A helical minibinder against a putative quinol monooxygenase from Piscirickettsia

The surface covered by the binder on its target, a putative quinol monooxygenase from Piscirickettsia, was formed by two helical stretches and a neighbouring loop. It was largely nonpolar, with a few charged side chains among the hydrocarbon and aromatic groups. The binder was a helical protein of 67 residues. All structures and effects on binding described here were computed, and none was measured.

Target sequence: MGNTKNIDNNYCAVAPYFKIHSGKIDEFKGVCQGLVEKVKSEPNCLYYAFSFHDDEVHCREAFADAAAFLYHLDNVAELLDQALTIADLVKIEVHATVETIEELRPVLAKFHPKYFTFEGGILR

Starting binder sequence: QSVAELFVEAFAAAGDSPEREGLLRLMEEFKELLEEQEEVEEDPDRKEEYRRAARSMERLLELARAQ

Co-folded model of the target and the binder:
Amino acid sequence: MGNTKNIDNNYCAVAPYFKIHSGKIDEFKGVCQGLVEKVKSEPNCLYYAFSFHDDEVHCREAFADAAAFLYHLDNVAELLDQALTIADLVKIEVHATVETIEELRPVLAKFHPKYFTFEGGILR
Amino acid sequence: QSVAELFVEAFAAAGDSPEREGLLRLMEEFKELLEEQEEVEEDPDRKEEYRRAARSMERLLELARAQ
């Protein structure tokens, strides 16, 4: 009866990268705190963490499946809009199986993500 | 921008291409997730939000399948 935590199924990881506007680092950190609080209610978000190098930031995100990621987008839409008033979205990476990527590709087209296809891995 | 709006834009771009079937499948999965969240949600206001979102997705699916 345990859950299968196999990365080669529906698991998808997303990594947006931000460049914070001049003088806005502390404000951006506040928005990140709000985002983390919002995500705590998402049962199918498996990992969500912001990491900073000065005014460069990325979030590492992992979801049980593509639908969980889309749910996350709606859940955080307002806070993400706020973040984008004080930072630029430099790029987005999506890491998933080929099947999941093909489902997401037309939905995410306007964001021009770079897609990486899993060649194996584990989740604990 | 909402996920429903992303789906609308994706369907417009895909037309009758093979991408259409994958989009319909993902929309169905997303609707099912909203229905599951509505079922377990205890706050009446949040429960209604999930229900509205799921109904909006069902209507979008009906329109997409009619084409």
């Amino acid at each position: 009866m345990g859950n299968t935590k196999n990365i080669d199924n529906n698991y998808c990881a997303v990594a947006p990268y931000f460049k914070i506007h001049s003088g806005k680092i502390d404000e951006f950190k506040g928005v990140c705190q709000g985002l983390v609080e919002k995500v705590k209610s998402e049962p199918n978000c498996l990992y969500y963490a912001f990491s900073f190098h000065d005014d460069e930031v990325h979030c590492r995100e992992a979801f049980a499946d593509a639908a969980a990621f889309l749910y996350h987008l709606d859940n955080v839409a307002e806070l993400l809009d706020q973040a984008l008033t004080i930072a630029d979205l430099v790029k987005i990476e999506v890491h998933a199986t080929v099947e999941t990527i093909e489902e997401l590709r037309p939905v995410l087209a306007k964001f021009h993500p770079k897609y990486f296809t899993f060649e194996g891995g584990i989740l604990r | 921008q909402s996920v429903a709006e992303l789906f609308v834009e994706a369907f417009a771009a895909a037309g009758d291409s093979p991408e259409r079937e994958g989009l319909l499948r993902l929309m169905e999965e997303f609707k099912e997730l909203l229905e599951e969240q509505e079922e377990v949600e205890e706050d009446p206001d949040r429960k209604e939000e999930y229900r509205r979102a799921a109904r909006s997705m069902e209507r979008l699916l009906e329109l997409a399948r009619a084409q």

One helical stretch of the target presented Ala66, Ala67, Leu70, Tyr71 and Asp74, the other presented Glu103, Pro106, Val107, Lys110 and Phe111, and the loop supplied Pro43. The binder's first two helices made most of the contacts, while its third reached Tyr71. Each design was made from, and compared with, the best one so far, called the parent.

The edit of Phe30 to Val, in the binder's second helix, was disfavored by the calculation. The phenyl ring had rested against target Leu70 and Tyr71. Valine kept Leu70 and touched Ala67 but lost Tyr71, while binder Val3 picked up target Leu73. The new contacts apparently did not compensate for the loss of a broad aromatic surface.

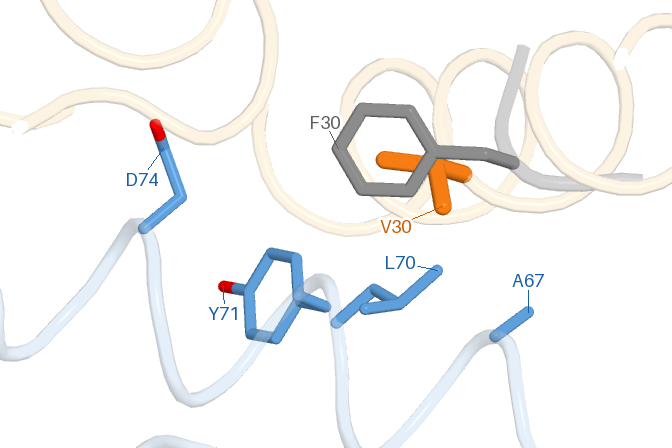
Phe30 to Val beside target Ala67, Leu70, Tyr71 and Asp74, with the old side chain gray, the new one orange and the target residues blue. Here and below, any dashes link polar atoms that lie close in one sampled model; the discussion ignores those that don't recur across predictions.

Changing Leu6 to Asn in the first helix was strongly disfavored. Leucine had lain against target Val107, Lys110 and Phe111, and with asparagine the binder could not be placed reliably. An amide is costly to strip of water, and this mostly nonpolar site probably offered little in return.

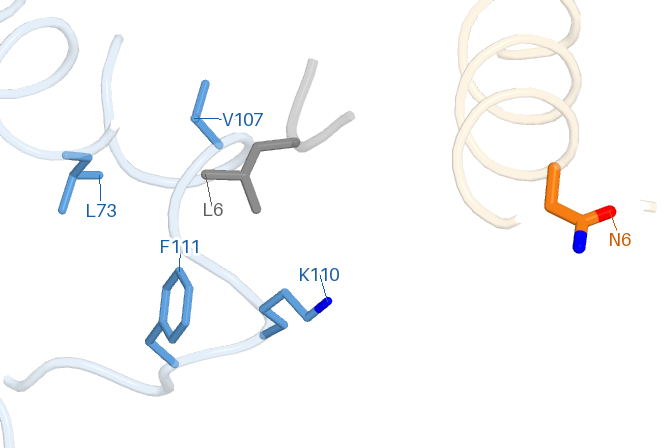
Leu6 to Asn, superimposed on the parent's pose, with target Leu73, Val107, Lys110 and Phe111.

A design combining Val3 to Leu in the first helix with Gln37 to Trp in the second was strongly disfavored. In the parent, Val3 had touched target Leu70 and Asp74, with a backbone hydrogen bond to the latter, and Gln37 had met Pro43 and Tyr71. No dependable binding arrangement emerged. Either larger side chain might have crowded the interface, but this design could not separate their effects.

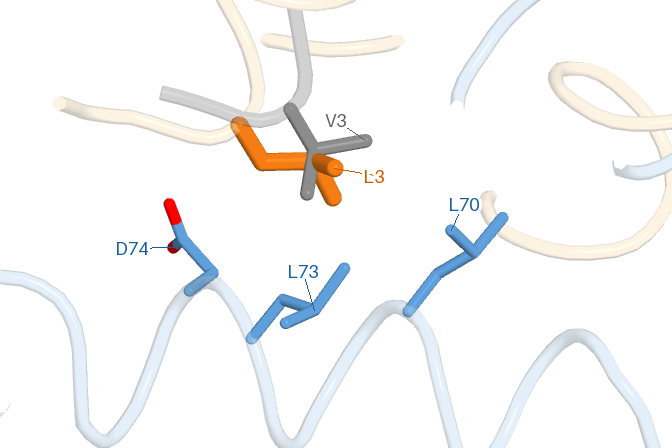
Val3 to Leu near target Leu70, Leu73 and Asp74.

Ala10 to Trp, in the first helix, was also heavily disfavored by the calculation. The alanine methyl group had sat against target Pro106, whereas the edited binder's position was uncertain. A contact made by so short a side chain implies a close approach, which probably left no room for an indole ring.

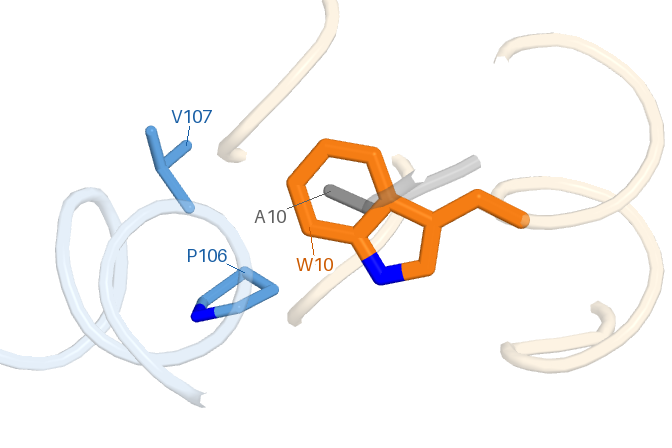
Ala10 to Trp, overlaid on the parent's pose, with target Pro106 and Val107.

The edit of Leu23 to Asn in the second helix was strongly disfavored. Leu23 had also leaned on target Pro106, and its replacement left no trustworthy model of the complex. A proline ring offers hydrocarbon surface and no hydrogen bond donor, so leucine was plausibly the better partner.

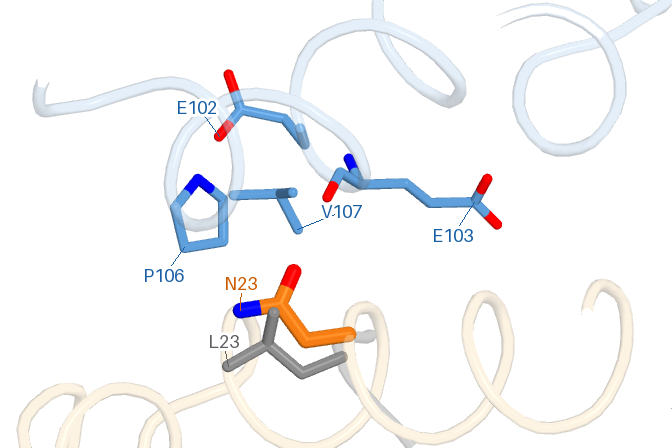
Leu23 to Asn, superimposed on the parent's pose, with target Glu102, Glu103, Pro106 and Val107.

At the binder's amino terminus, Gln1 to Asp was neither favored nor disfavored. Glutamine had lain against target Lys110 and formed a hydrogen bond to it, and aspartate made a salt bridge instead. Exposed ion pairs compete with water, which may explain the even exchange. The parent was retained.

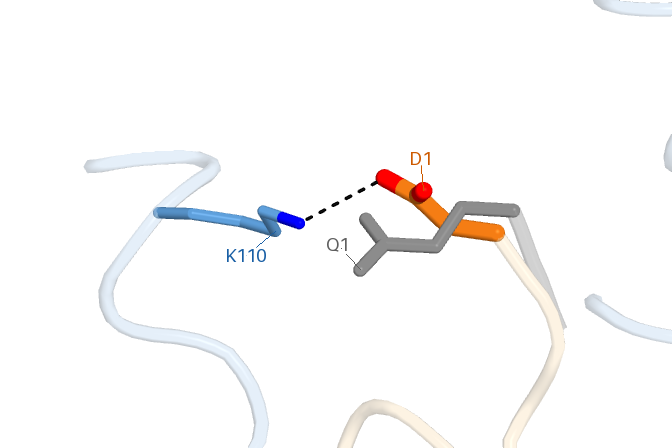
Gln1 to Asp beside target Lys110.

Leu6 to Phe was strongly disfavored by the calculation. No reliable interface took the place of the one in which leucine met target Val107, Lys110 and Phe111. Because phenylalanine is also nonpolar, the result suggested that size or shape mattered here as well as hydrophobicity.

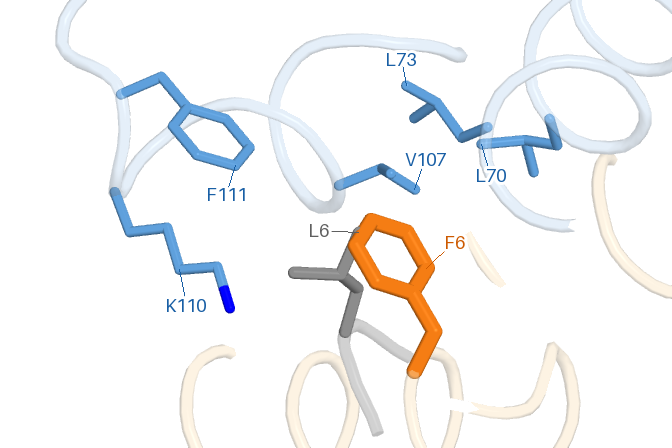
Leu6 to Phe among target Leu70, Leu73, Val107, Lys110 and Phe111.

With Leu6 changed to Tyr, the design was again disfavored by a wide margin. Its placement was too uncertain for contacts to be assigned. Tyrosine brought both a rigid ring and a polar hydroxyl, and the space by target Val107 and Phe111 may have suited neither.

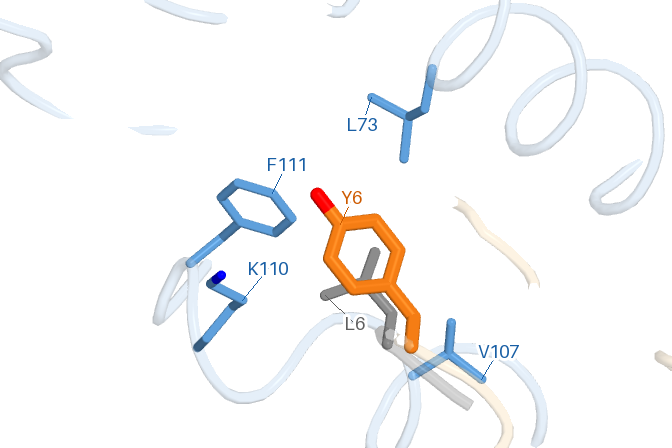
Leu6 to Tyr with target Leu73, Val107, Lys110 and Phe111.

The edit of Leu6 to Ile was strongly disfavored as well, and gave no dependable complex. Isoleucine matches leucine in size but branches at the beta carbon, closer to the backbone. Taken together, the edits at this position suggested that the patch around target Val107 and Phe111 called for the particular shape of leucine.

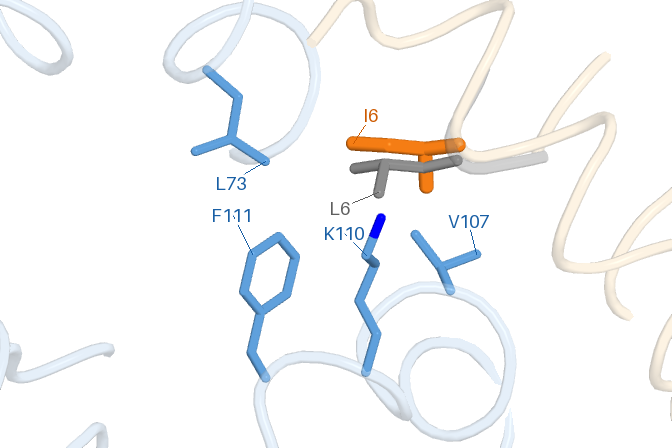
Leu6 to Ile near target Leu73, Val107, Lys110 and Phe111.

Val3 to Leu, made alone, was strongly disfavored. Valine had fitted against target Leu70 and Asp74, but the leucine design could not be positioned with confidence. A longer side chain may have been hard to accommodate where the backbone came close enough to form a hydrogen bond. This edit was sufficient to account for the earlier paired result, leaving the effect of Gln37 to Trp unknown.

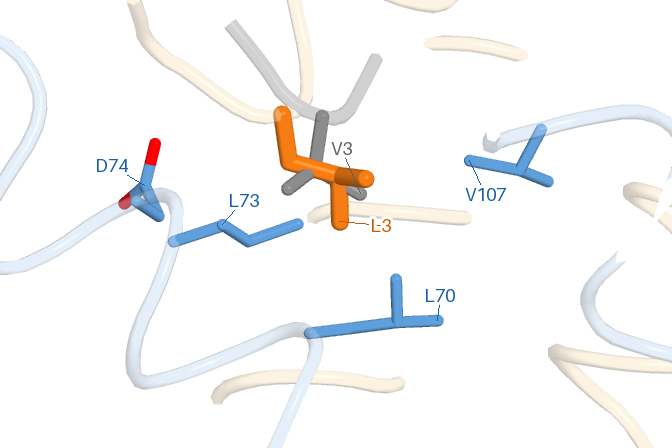
Val3 to Leu with target Leu70, Leu73, Asp74 and Val107.

In the third helix, Ser56 to Arg was favored by the calculation. Neither residue made a persistent contact with the target, so the contacts did not explain the gain. Arginine has a greater helix propensity than serine and may have steadied the binder itself. This design became the parent.

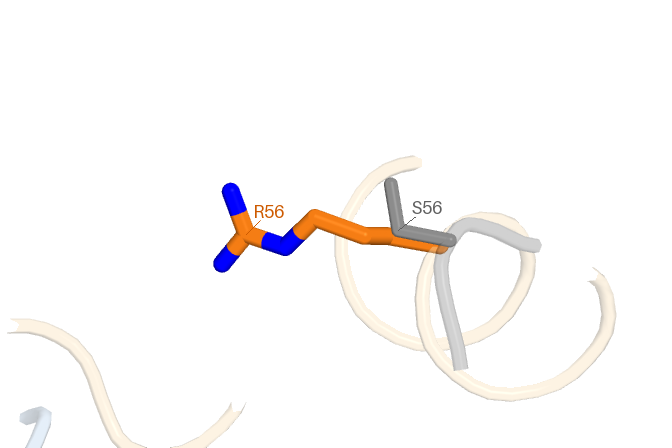
Ser56 to Arg, with no target residue near enough to be drawn.

Leu26 to Ile, in the second helix, was disfavored relative to the new parent. Leucine had spanned target Ala66, Leu70 and Glu103, touching both helical stretches. Isoleucine held the first two and lost Glu103, while binder Val3 gained target Leu73. Moving the branch toward the backbone seemed to shorten the residue's reach across the site.

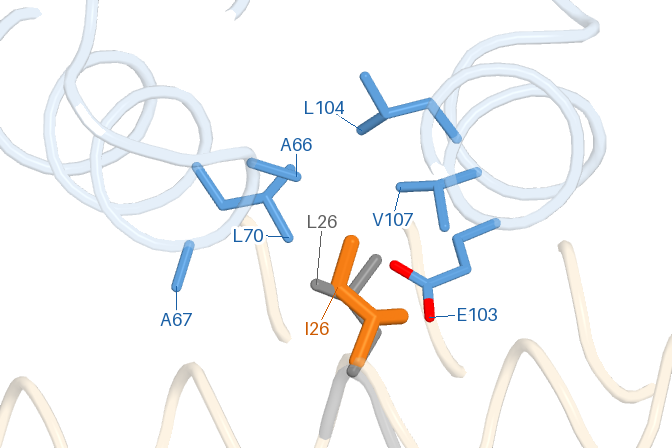
Leu26 to Ile among target Ala66, Ala67, Leu70, Glu103, Leu104 and Val107.

Changing Gln1 to Asn was disfavored. Shorter by one methylene group, asparagine only grazed target Lys110 and lost the hydrogen bond. Elsewhere, binder Leu26 gained target Ala67, and binder Arg46 came near the like charge of target Lys38. The equally short aspartate had been tolerated, perhaps because its charge preserved a link to Lys110 that the neutral amide could not.

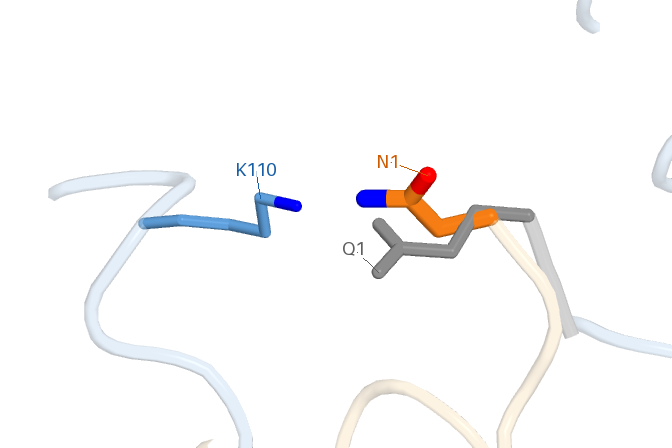
Gln1 to Asn beside target Lys110.

The pairing of Ser2 to Thr, in the amino-terminal loop, with Gln37 to Val was favored by the calculation. Threonine, like serine, only brushed target Asp74, and valine kept the contacts of glutamine with Pro43 and Tyr71. A compact nonpolar group may have suited those two rings better, although neither edit could be credited alone. Both were carried forward with Arg56.

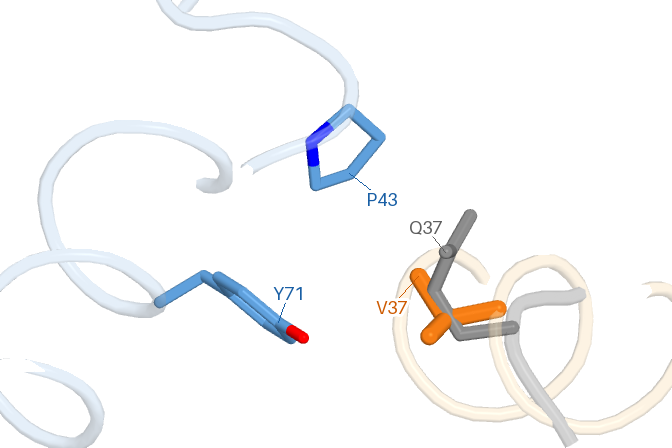
Gln37 to Val with target Pro43 and Tyr71.

Ala10 to Leu was strongly disfavored. Alanine touched target Pro106 and Val107 in this parent, and leucine did the same, but the surrounding fit deteriorated. Binder Leu6 lost target Phe111, binder Phe7 lost Val107, and binder Glu19 lost Pro106. As with tryptophan, the likely cause was extra bulk holding the binder away from the surface.

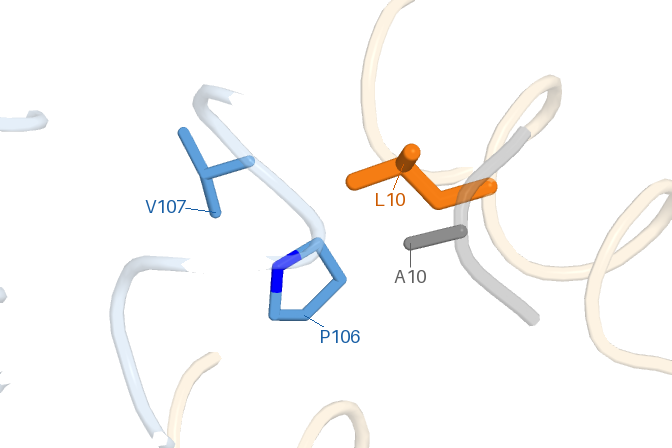
Ala10 to Leu beside target Pro106 and Val107.

A design carrying Val3 to Leu and Phe30 to Tyr was heavily disfavored. Leu3 still met target Leu70 and Asp74 but lacked the backbone hydrogen bond, while Tyr30 kept Leu70 and Tyr71 and added its own hydrogen bond to Asp74. Binder Leu6 exchanged target Val107 for Lys110, binder Arg25 lost its salt bridge to Glu103, and binder Val37 parted from Tyr71. The new bond evidently did not offset these changes. Since Val3 to Leu had been strongly disfavored alone, the tyrosine could not be judged separately.

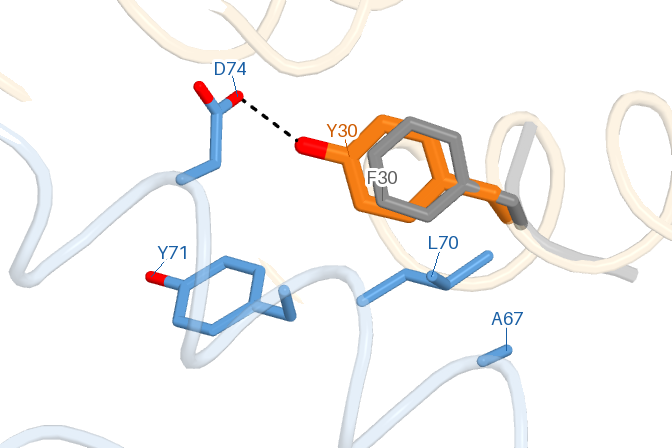
Phe30 to Tyr with target Ala67, Leu70, Tyr71 and Asp74.

Returning Thr2 to Ser while changing Leu6 to Ile was strongly disfavored by the calculation. Binder position 2 remained in marginal contact with target Asp74. Leu6 had reached both Val107 and Phe111 of the target, whereas isoleucine reached only Val107. The earlier result for isoleucine alone made it the likelier cause, though a contribution from serine was not excluded.

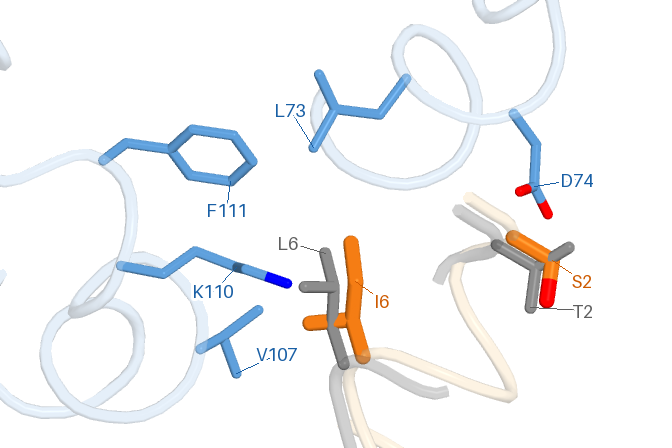
Leu6 to Ile and Thr2 to Ser with target Leu73, Asp74, Val107, Lys110 and Phe111.

Tyr50 to Leu, in the third helix, was favored. Tyrosine had both rested on target Tyr71 and formed a hydrogen bond to it. Leucine preserved the nonpolar contact, and binder Arg46 now supplied a hydrogen bond to Tyr71. Dividing these roles between two side chains may have allowed each a better geometry. The edit was kept.

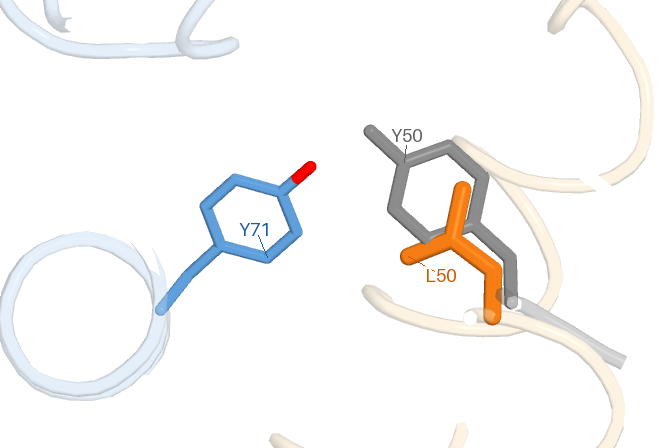
Tyr50 to Leu beside target Tyr71.

That design was the best overall, combining Ser2 to Thr, Gln37 to Val, Tyr50 to Leu and Ser56 to Arg. The calculation strongly favored it over the starting binder, and its interface was predicted with confidence.

Final binder sequence: QTVAELFVEAFAAAGDSPEREGLLRLMEEFKELLEEVEEVEEDPDRKEELRRAARRMERLLELARAQ

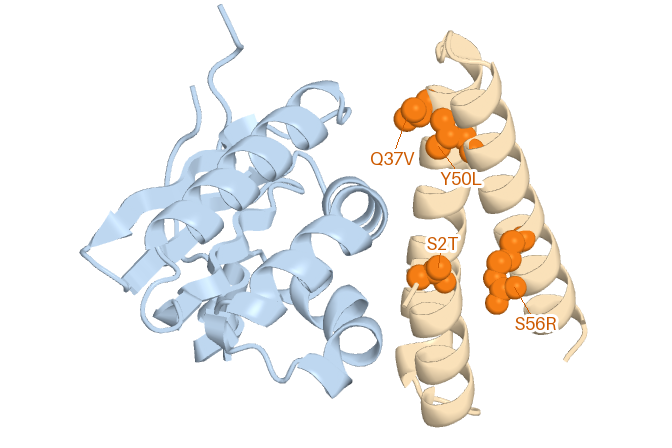
The whole final complex, with the target pale blue, the binder pale orange and the side chains that differ from the start as orange spheres.

Against this target, the predictions favored a closely fitted nonpolar face. On the binder's first helix, this meant valine at position 3 against target Leu70 and Asp74, leucine at 6 against Val107 and Phe111, and a small alanine at 10 against Pro106 and Val107. On the second, it meant leucine at 23 on target Pro106, leucine at 26 reaching from Ala66 and Leu70 to Glu103, and phenylalanine at 30 across Leu70 and Tyr71. Binder Phe7, Leu33 and Leu34 extended this face, and salt bridges joined binder Glu9 to target Lys110 and binder Arg25 to target Glu103, but these positions were never varied.

Around that core, the predictions favored a residue at binder position 1 able to bond to target Lys110, leucine at 50 beside target Tyr71 with Arg46 as the polar partner, and arginine at 56 away from the interface. Valine at 37 and threonine at 2 were favored as a pair. The changes to avoid, by the same predictions, were added bulk at 3 or 10, a polar amide at 6 or 23, an aromatic ring at 6, beta branching at 6 or 26, a small side chain in place of the ring at 30, and a short neutral amide at 1.